# Minibinder mutations against Marinobacter LptE

The target is the LPS-assembly lipoprotein LptE from Marinobacter.

Target sequence: MGKIDVREPEQADYILRLRGFRQDRRASAITVQAAAAEYTLRQTVDMDVLTRDDLPLIAETRLNSSETYRYDETNVLAKQREEEELRQQLYDRLAQQIIFRLAPLTDSRVTQLREQAVKDQEQDTR

Starting binder: MKKKKNELEKFRKAYKILLQIIKTAIKKIQRRRKAKTSGKKKKEYEIIISKKMKKLIVKLYQMIKKLLKKN

Structure prediction before any mutation:
Amino acid sequence: MGKIDVREPEQADYILRLRGFRQDRRASAITVQAAAAEYTLRQTVDMDVLTRDDLPLIAETRLNSSETYRYDETNVLAKQREEEELRQQLYDRLAQQIIFRLAPLTDSRVTQLREQAVKDQEQDTR
Amino acid sequence: MKKKKNELEKFRKAYKILLQIIKTAIKKIQRRRKAKTSGKKKKEYEIIISKKMKKLIVKLYQMIKKLLKKN
Repeated sequence: MGKIDVREPEQADYILRLRGFRQDRRASAITVQAAAAEYTLRQTVDMDVLTRDDLPLIAETRLNSSETYRYDETNVLAKQREEEELRQQLYDRLAQQIIFRLAPLTDSRVTQLREQAVKDQEQDTR
Repeated sequence: MKKKKNELEKFRKAYKILLQIIKTAIKKIQRRRKAKTSGKKKKEYEIIISKKMKKLIVKLYQMIKKLLKKN
């Protein structure tokens, strides 16, 4: 619970921002009667990472996960459970992608990014 | 040997905790969604990644890379 409370400015925590989460469901196969035979569930989220003093560490990027499933209207309750399980898998895949994006942020990489940002600020303010 | 396995399990548990934190954050954005998605504004959620957590992520990833492949 209190693990994130203690930090120094030069040892500041990183802020992961998640924005614009979307989930949609689209028919990806139809029957000759124009009824959906398959759906594709897709989840997207935009992420970026910065320090508390607004140093960008990871530029904003859009992440996706998707999966296709067959639709069966004969048992709506069973299909709702399948969809919920699939949604959980898609959440897991998005979270895994986010963690993978965090993995290269070593201390040396962050120091490098900070030094470059200071140089860029000095040039841009002219 | 058994101690090395215990260290790996410790890192694996930390990874699962972080995974759950991120997944929960995504779900919270989704749950605020239906009343809010009619607006153009993107819903935002901030997760503070402590320096300790970042080190665990980096270390875990490096260990996994070593285990998956030599070279």

Every structure here was predicted, and every statement about binding was inferred from those predictions rather than measured.

## L to R at position 19, E to H at position 44, I to R at position 47

This variant underperformed the starting binder in silico, which remained the parent sequence. On the binder's first helix, R19 formed a salt bridge with target D92 but gave up leucine's packing on A95 and Q96. On the binder's strand, H44 lost the salt bridges to target R17 and R19, while positions 45 and 47 lost their backbone hydrogen bonds to target L18 and L16. Weakened strand pairing may have outweighed the new salt bridge.

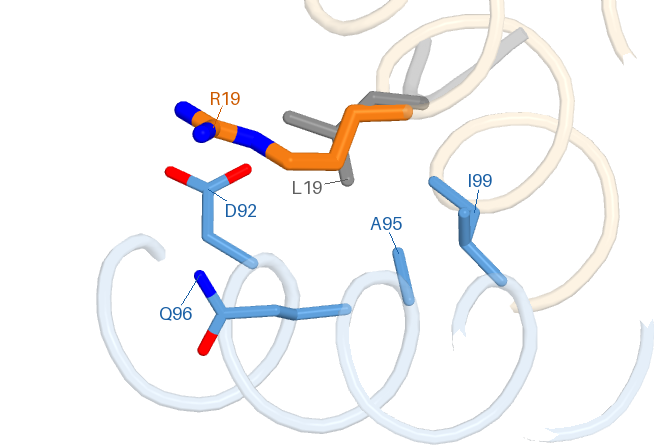
L to R at position 19 near target D92, A95, Q96 and I99, with the old side chain gray, the new one orange and target residues blue. Dashes in these pictures mark polar contacts in a single prediction; the text counts only contacts that most of the models share.

## I to V at position 26, K to L at position 55

Together these mutations gave a large predicted loss, and the complex could not be modelled reliably. Binder I26 had rested against target F21, Y91 and L94, a hydrophobic patch that valine might underfill. K55, on the second helix, had only grazed target D107, but leucine removed a positive charge near that acid. Either mutation could have been responsible.

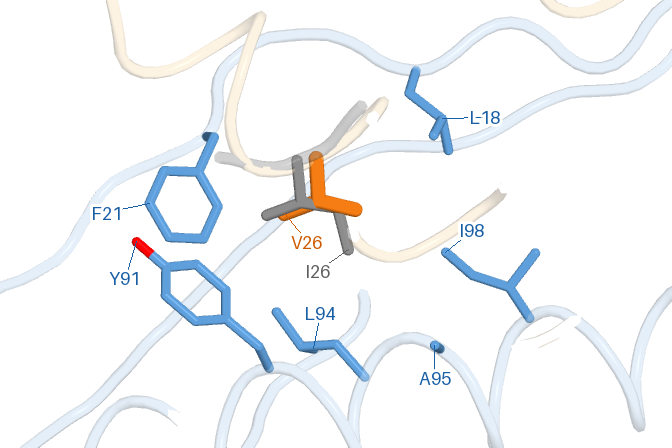
I to V at position 26, with target L18, F21, Y91 and L94.

## L to R at position 18

This single mutation was expected to reduce affinity sharply. Binder L18, in the first helix, had lain against target I99, and with arginine no dependable binding mode emerged. A charged group was probably a poor fit for this nonpolar contact.

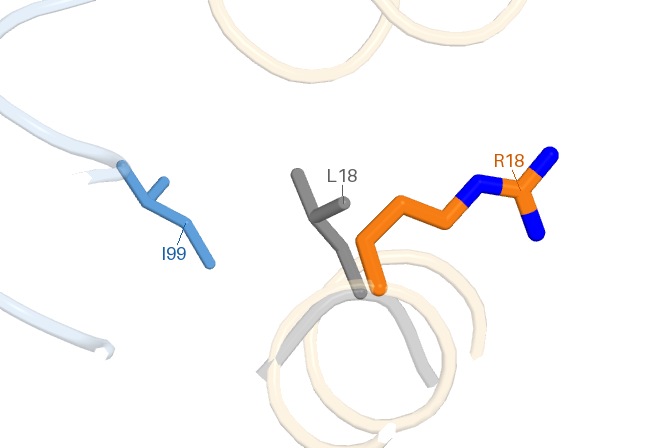
L to R at position 18, beside target I99.

## E to Y at position 44

The variant was level with the parent sequence in silico and was not kept. Binder E44 had formed salt bridges with target R17 and R19. Tyrosine instead lay across target R17, L18 and R19 and hydrogen-bonded to R19 and E60, apparently an even trade.

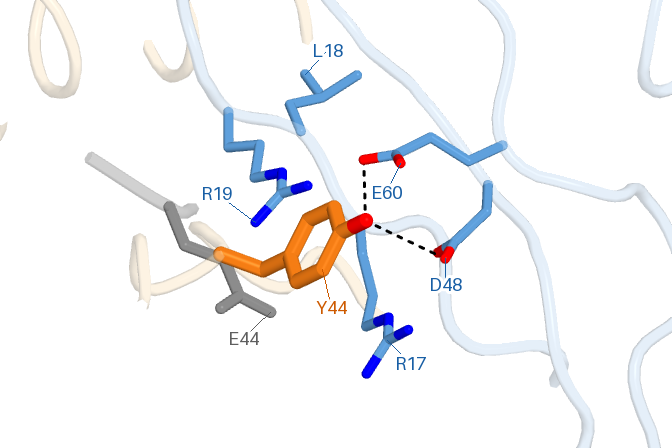
E to Y at position 44, with target R17, L18, R19 and E60.

## L to S at position 19, K to R at position 55

This pair brought a predicted gain and became the parent sequence. Binder S19 only brushed target A95 and I99, where leucine had packed. Meanwhile, R55 turned a glancing contact with target D107 into a salt bridge, and binder R33 gained a hydrogen bond to the backbone of target F21. The salt bridge was a plausible contributor, although neither mutation was tested alone.

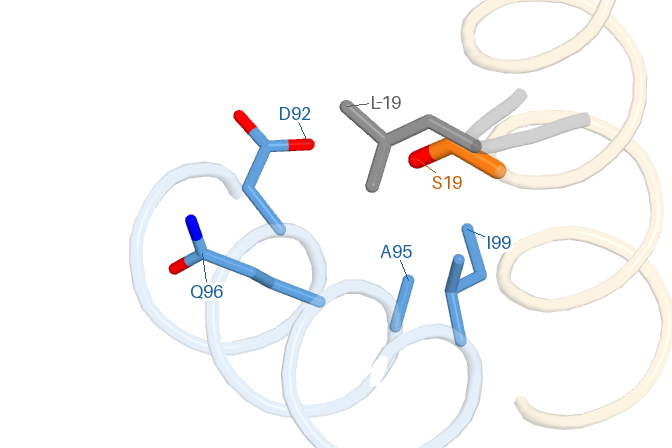
L to S at position 19, facing target D92, A95, Q96 and I99.

## K to I at position 23, E to H at position 46

Predicted binding was essentially unchanged, so the parent sequence stayed. In the first helix, I23 lost lysine's salt bridge with target D92 but kept its packing and reached A95. On the strand, H46 preserved contact with target I15 and R17 and added K3. Binder K27 also lost its hydrogen bond to target Q88, so extra packing may simply have offset lost polar contacts.

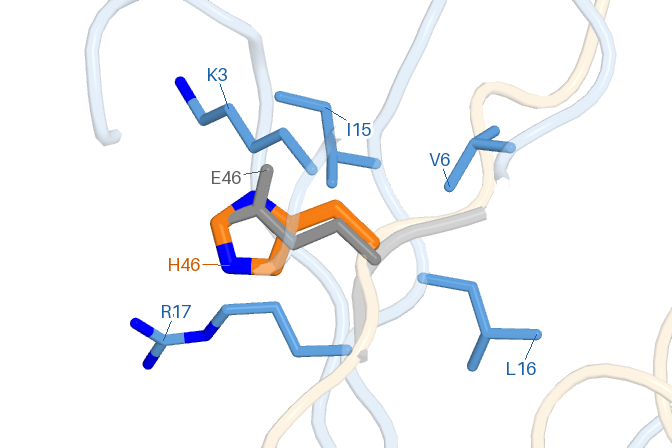
E to H at position 46, with target K3, I15 and R17.

## E to D at position 44, R to E at position 55, Y to T at position 61

The variant underperformed badly in silico and yielded no trustworthy complex. Aspartate shortened the binder side chain that had paired with target R19, and threonine removed the ring that had rested on target A103. E55 put a negative charge where arginine had bridged to target D107. Repulsion there was a reasonable suspect, but the three effects could not be separated.

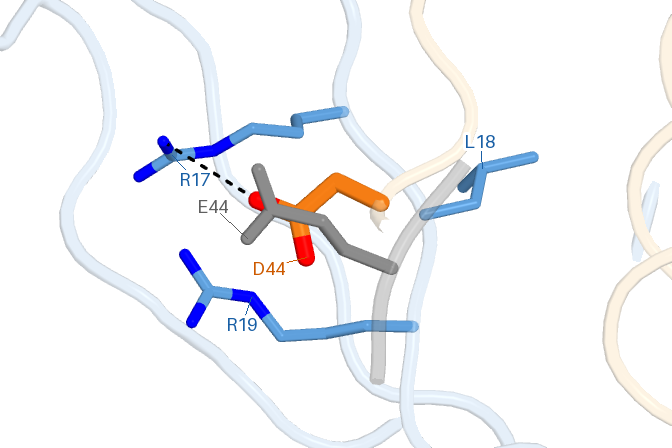
E to D at position 44, near target R17, L18 and R19.

## T to F at position 24

Phenylalanine outperformed threonine in silico and entered the parent sequence. Neither residue, at this site in the first helix, made lasting contact with the target. Farther away, binder K51 gained a backbone hydrogen bond with target A12 and packing against Y14. The contacts did not explain how the mutation helped, and any effect was presumably indirect.

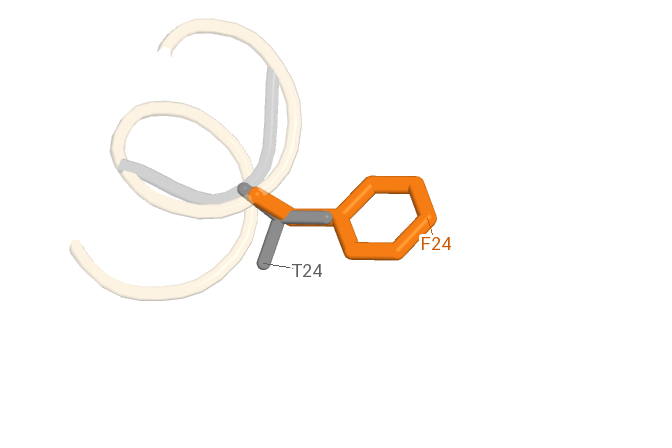
T to F at position 24, with no target residue close enough to draw.

## I to R at position 29, I to L at position 49, V to A at position 58

A large predicted loss followed, with no reliable placement of the binder. R29 brought charge to a helix position that had contacted hydrophobic target L18 and F21. At position 49, which had paired with the backbone of target Y14 and touched L16, leucine replaced a β-branched residue well suited to strands. Alanine shortened the side chain that had met target T106. Any of these could have contributed.

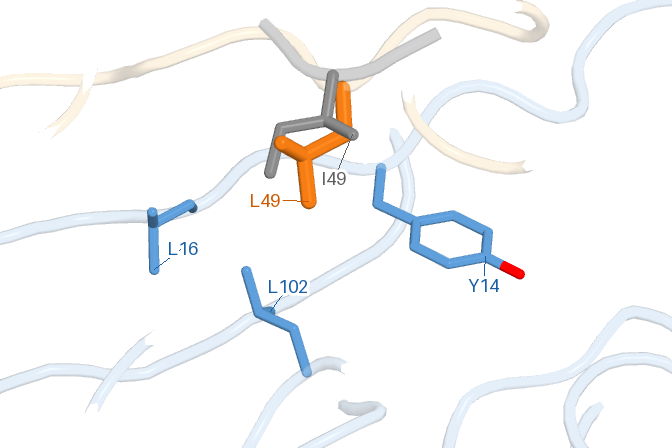
I to L at position 49, with target Y14, L16 and L102.

## I to L at position 26, I to L at position 29, I to P at position 48

This combination was expected to enhance affinity, and all three mutations were carried forward. Binder L26 kept its contacts with target F21, Y91 and L94 and also reached L18 and V45, while L29 stayed against target L18 and F21. On the strand, P48 gave up packing on target D13 and only skimmed its neighbors, and binder K51 lost its backbone bond to target A12. Better filling of the hydrophobic patch could explain the gain, though no mutation was isolated.

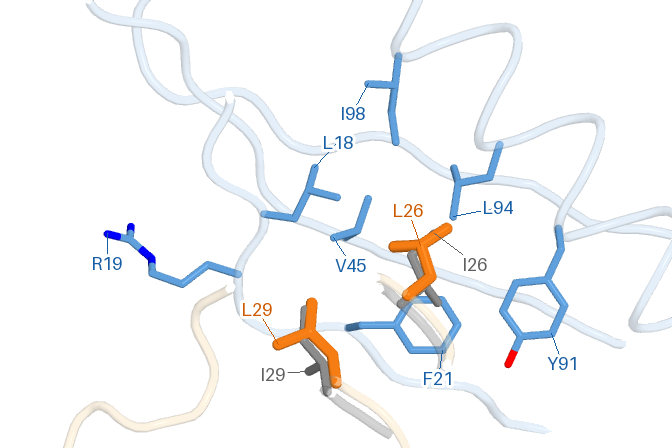
I to L at positions 26 and 29, among target L18, F21, V45, Y91 and L94.

## I to N at position 47, K to P at position 54

The variant fell far below the parent sequence in silico, and the binder shifted on the target. Binder I47 had paired with and packed against target L16, while K54 had engaged target Y14, L105 and D107. Neither replacement held a stable contact, and binder Y45 and I49 lost their backbone bonds to the target too. Asparagine favors strands less than isoleucine does, and proline disrupts helices, so either could have unsettled the interface.

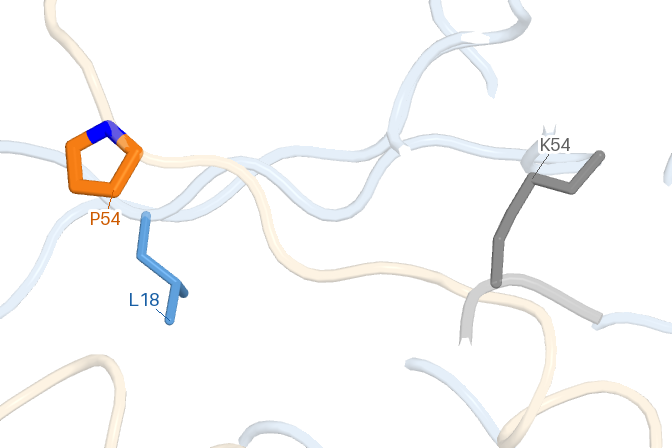
K to P at position 54, with the parent binder superimposed on the variant's pose and target L18 drawn.

## K to Q at position 27, K to Y at position 52, K to Y at position 54

These mutations produced a predicted loss and were dropped. Binder Q27 preserved the contacts with target Q88 and Y91, and position 52 stayed clear of the target. Y54 packed against target Y14, L102 and L105 but lacked lysine's hydrogen bonds and its salt bridge to D107. Binder E44 also lost its bridge to target R17, and V58 its contact with target T106. The bulkier ring may have disturbed the fit, though its role was not isolated.

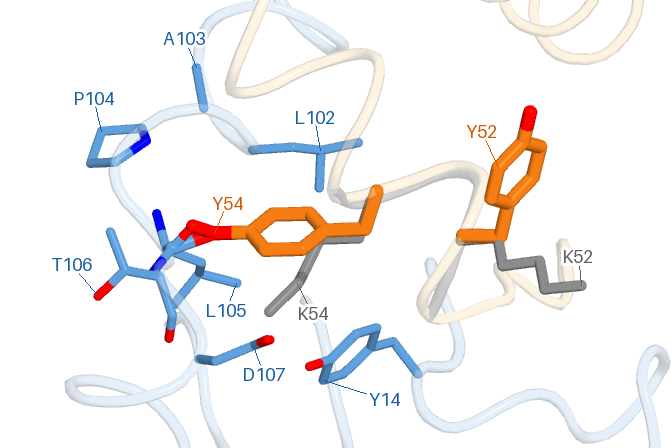
K to Y at positions 52 and 54, with target Y14, L102, L105 and D107.

## S to K at position 19

Lysine neither outperformed nor underperformed serine in silico, and serine stayed. Where serine had hardly reached the target helix, binder K19 packed against target I99 and formed a salt bridge with D92. Binder E44, however, lost its bridge to target R17, which may have cancelled any benefit.

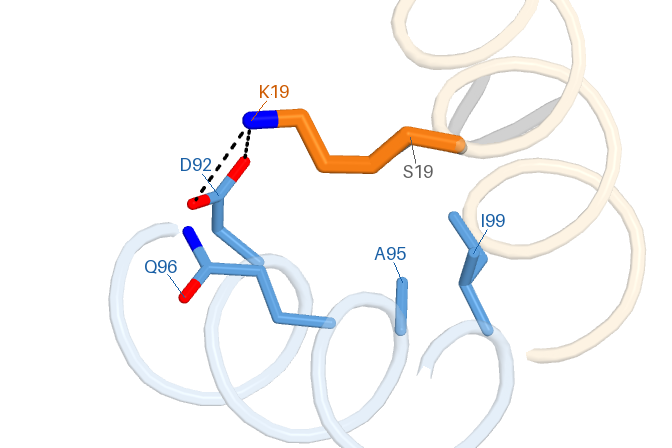
K replacing S at position 19, opposite target D92, A95, Q96 and I99.

## K to L at position 54

Expected affinity barely moved, and the parent sequence was retained. Binder L54 gave up the hydrogen bonds and the salt bridge to target D107, yet packed against target Y14, L102 and L105. This suggested that nonpolar packing could stand in for lysine's polar contacts, and that losing them did not by itself explain the proline and tyrosine variants.

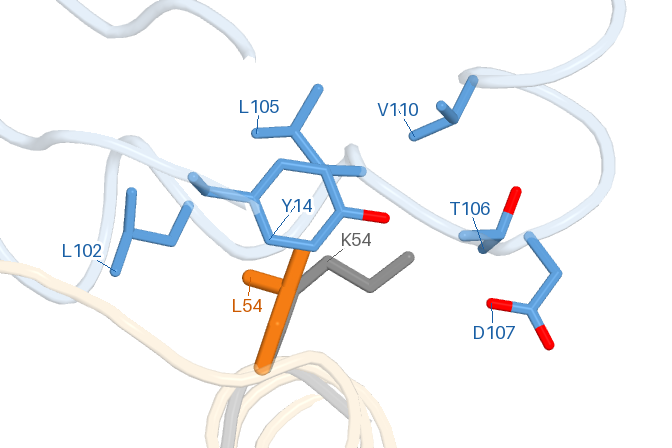
K to L at position 54, with target Y14, L102, L105 and D107.

## I to V at position 22

The mutation was neutral in silico and was not adopted. In the first helix, the shorter V22 lost target L16 but still met A95, I98 and I99. Binder L26 reached target I98, and binder I57 and L60 reached target F100, so repacking may have compensated.

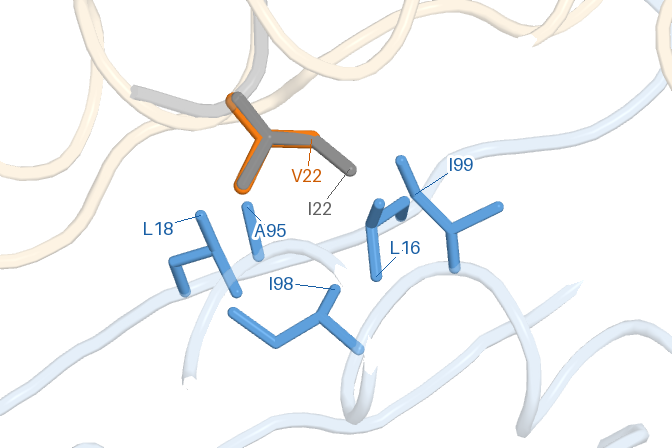
I to V at position 22, with target L16, A95, I98 and I99.

## E to R at position 46

Reversing this charge gave no clear predicted gain or loss, so glutamate remained. Binder R46 lay against target I15 and R17 as glutamate had, despite bringing its positive charge close to R17. This strand position seemed to rely more on packing than on charge.

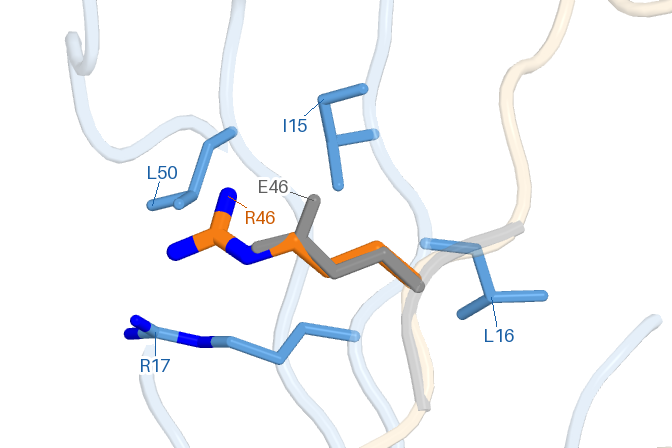
E to R at position 46, beside target I15 and R17.

## I to L at position 22, I to V at position 47, K to R at position 54

This variant matched the parent sequence in silico and did not replace it. Binder L22 kept target L16, I98 and I99 but lost A95. V47 no longer packed against target L16 yet held the backbone hydrogen bond. R54 reproduced lysine's contacts and added target V110, while binder E44 lost its bridge to target R17. These conservative mutations apparently preserved what mattered.

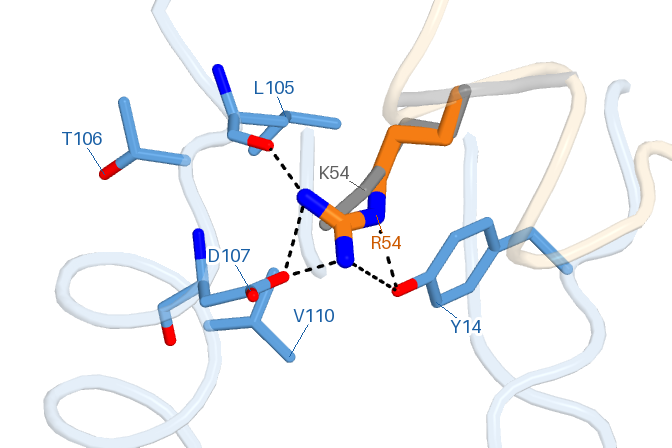
K to R at position 54, with target Y14, L105, D107 and V110.

## What the predictions favor against LptE

The best design carried L to S at position 19, T to F at position 24, I to L at positions 26 and 29, I to P at position 48 and K to R at position 55. It far outperformed the starting binder in silico, and its interface was modelled with confidence.

Final binder: MKKKKNELEKFRKAYKILSQIIKFALKKLQRRRKAKTSGKKKKEYEIPISKKMKRLIVKLYQMIKKLLKKN

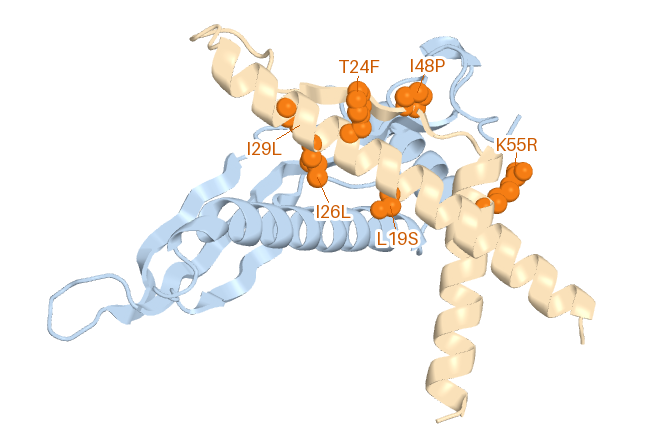
The final complex, with the target pale blue, the binder pale orange and side chains that differ from the start as orange spheres.

The predictions favored a binder strand paired with the target's strand through backbone hydrogen bonds from positions 43, 45, 47 and 49. Isoleucine or valine at position 47 preserved that pairing, whereas variants with arginine or asparagine lost it. Positions 44 and 46 were more permissive.

On the first helix, they favored aliphatic side chains: binder positions 18 and 22 against target I99, and leucines at 26 and 29 against the patch around target L18 and F21. Position 19 accepted serine or lysine, and phenylalanine at 24 helped without touching the target. On the second helix, the best design paired R55 with target D107, while position 54 accepted lysine, arginine or leucine against target Y14 and L105.

The clearest mutation to avoid was arginine at position 18. Valine at 26, arginine at 29, proline or tyrosine at 54, and leucine or glutamate at 55 also deserve caution, although each was tested only alongside other mutations in variants with predicted losses.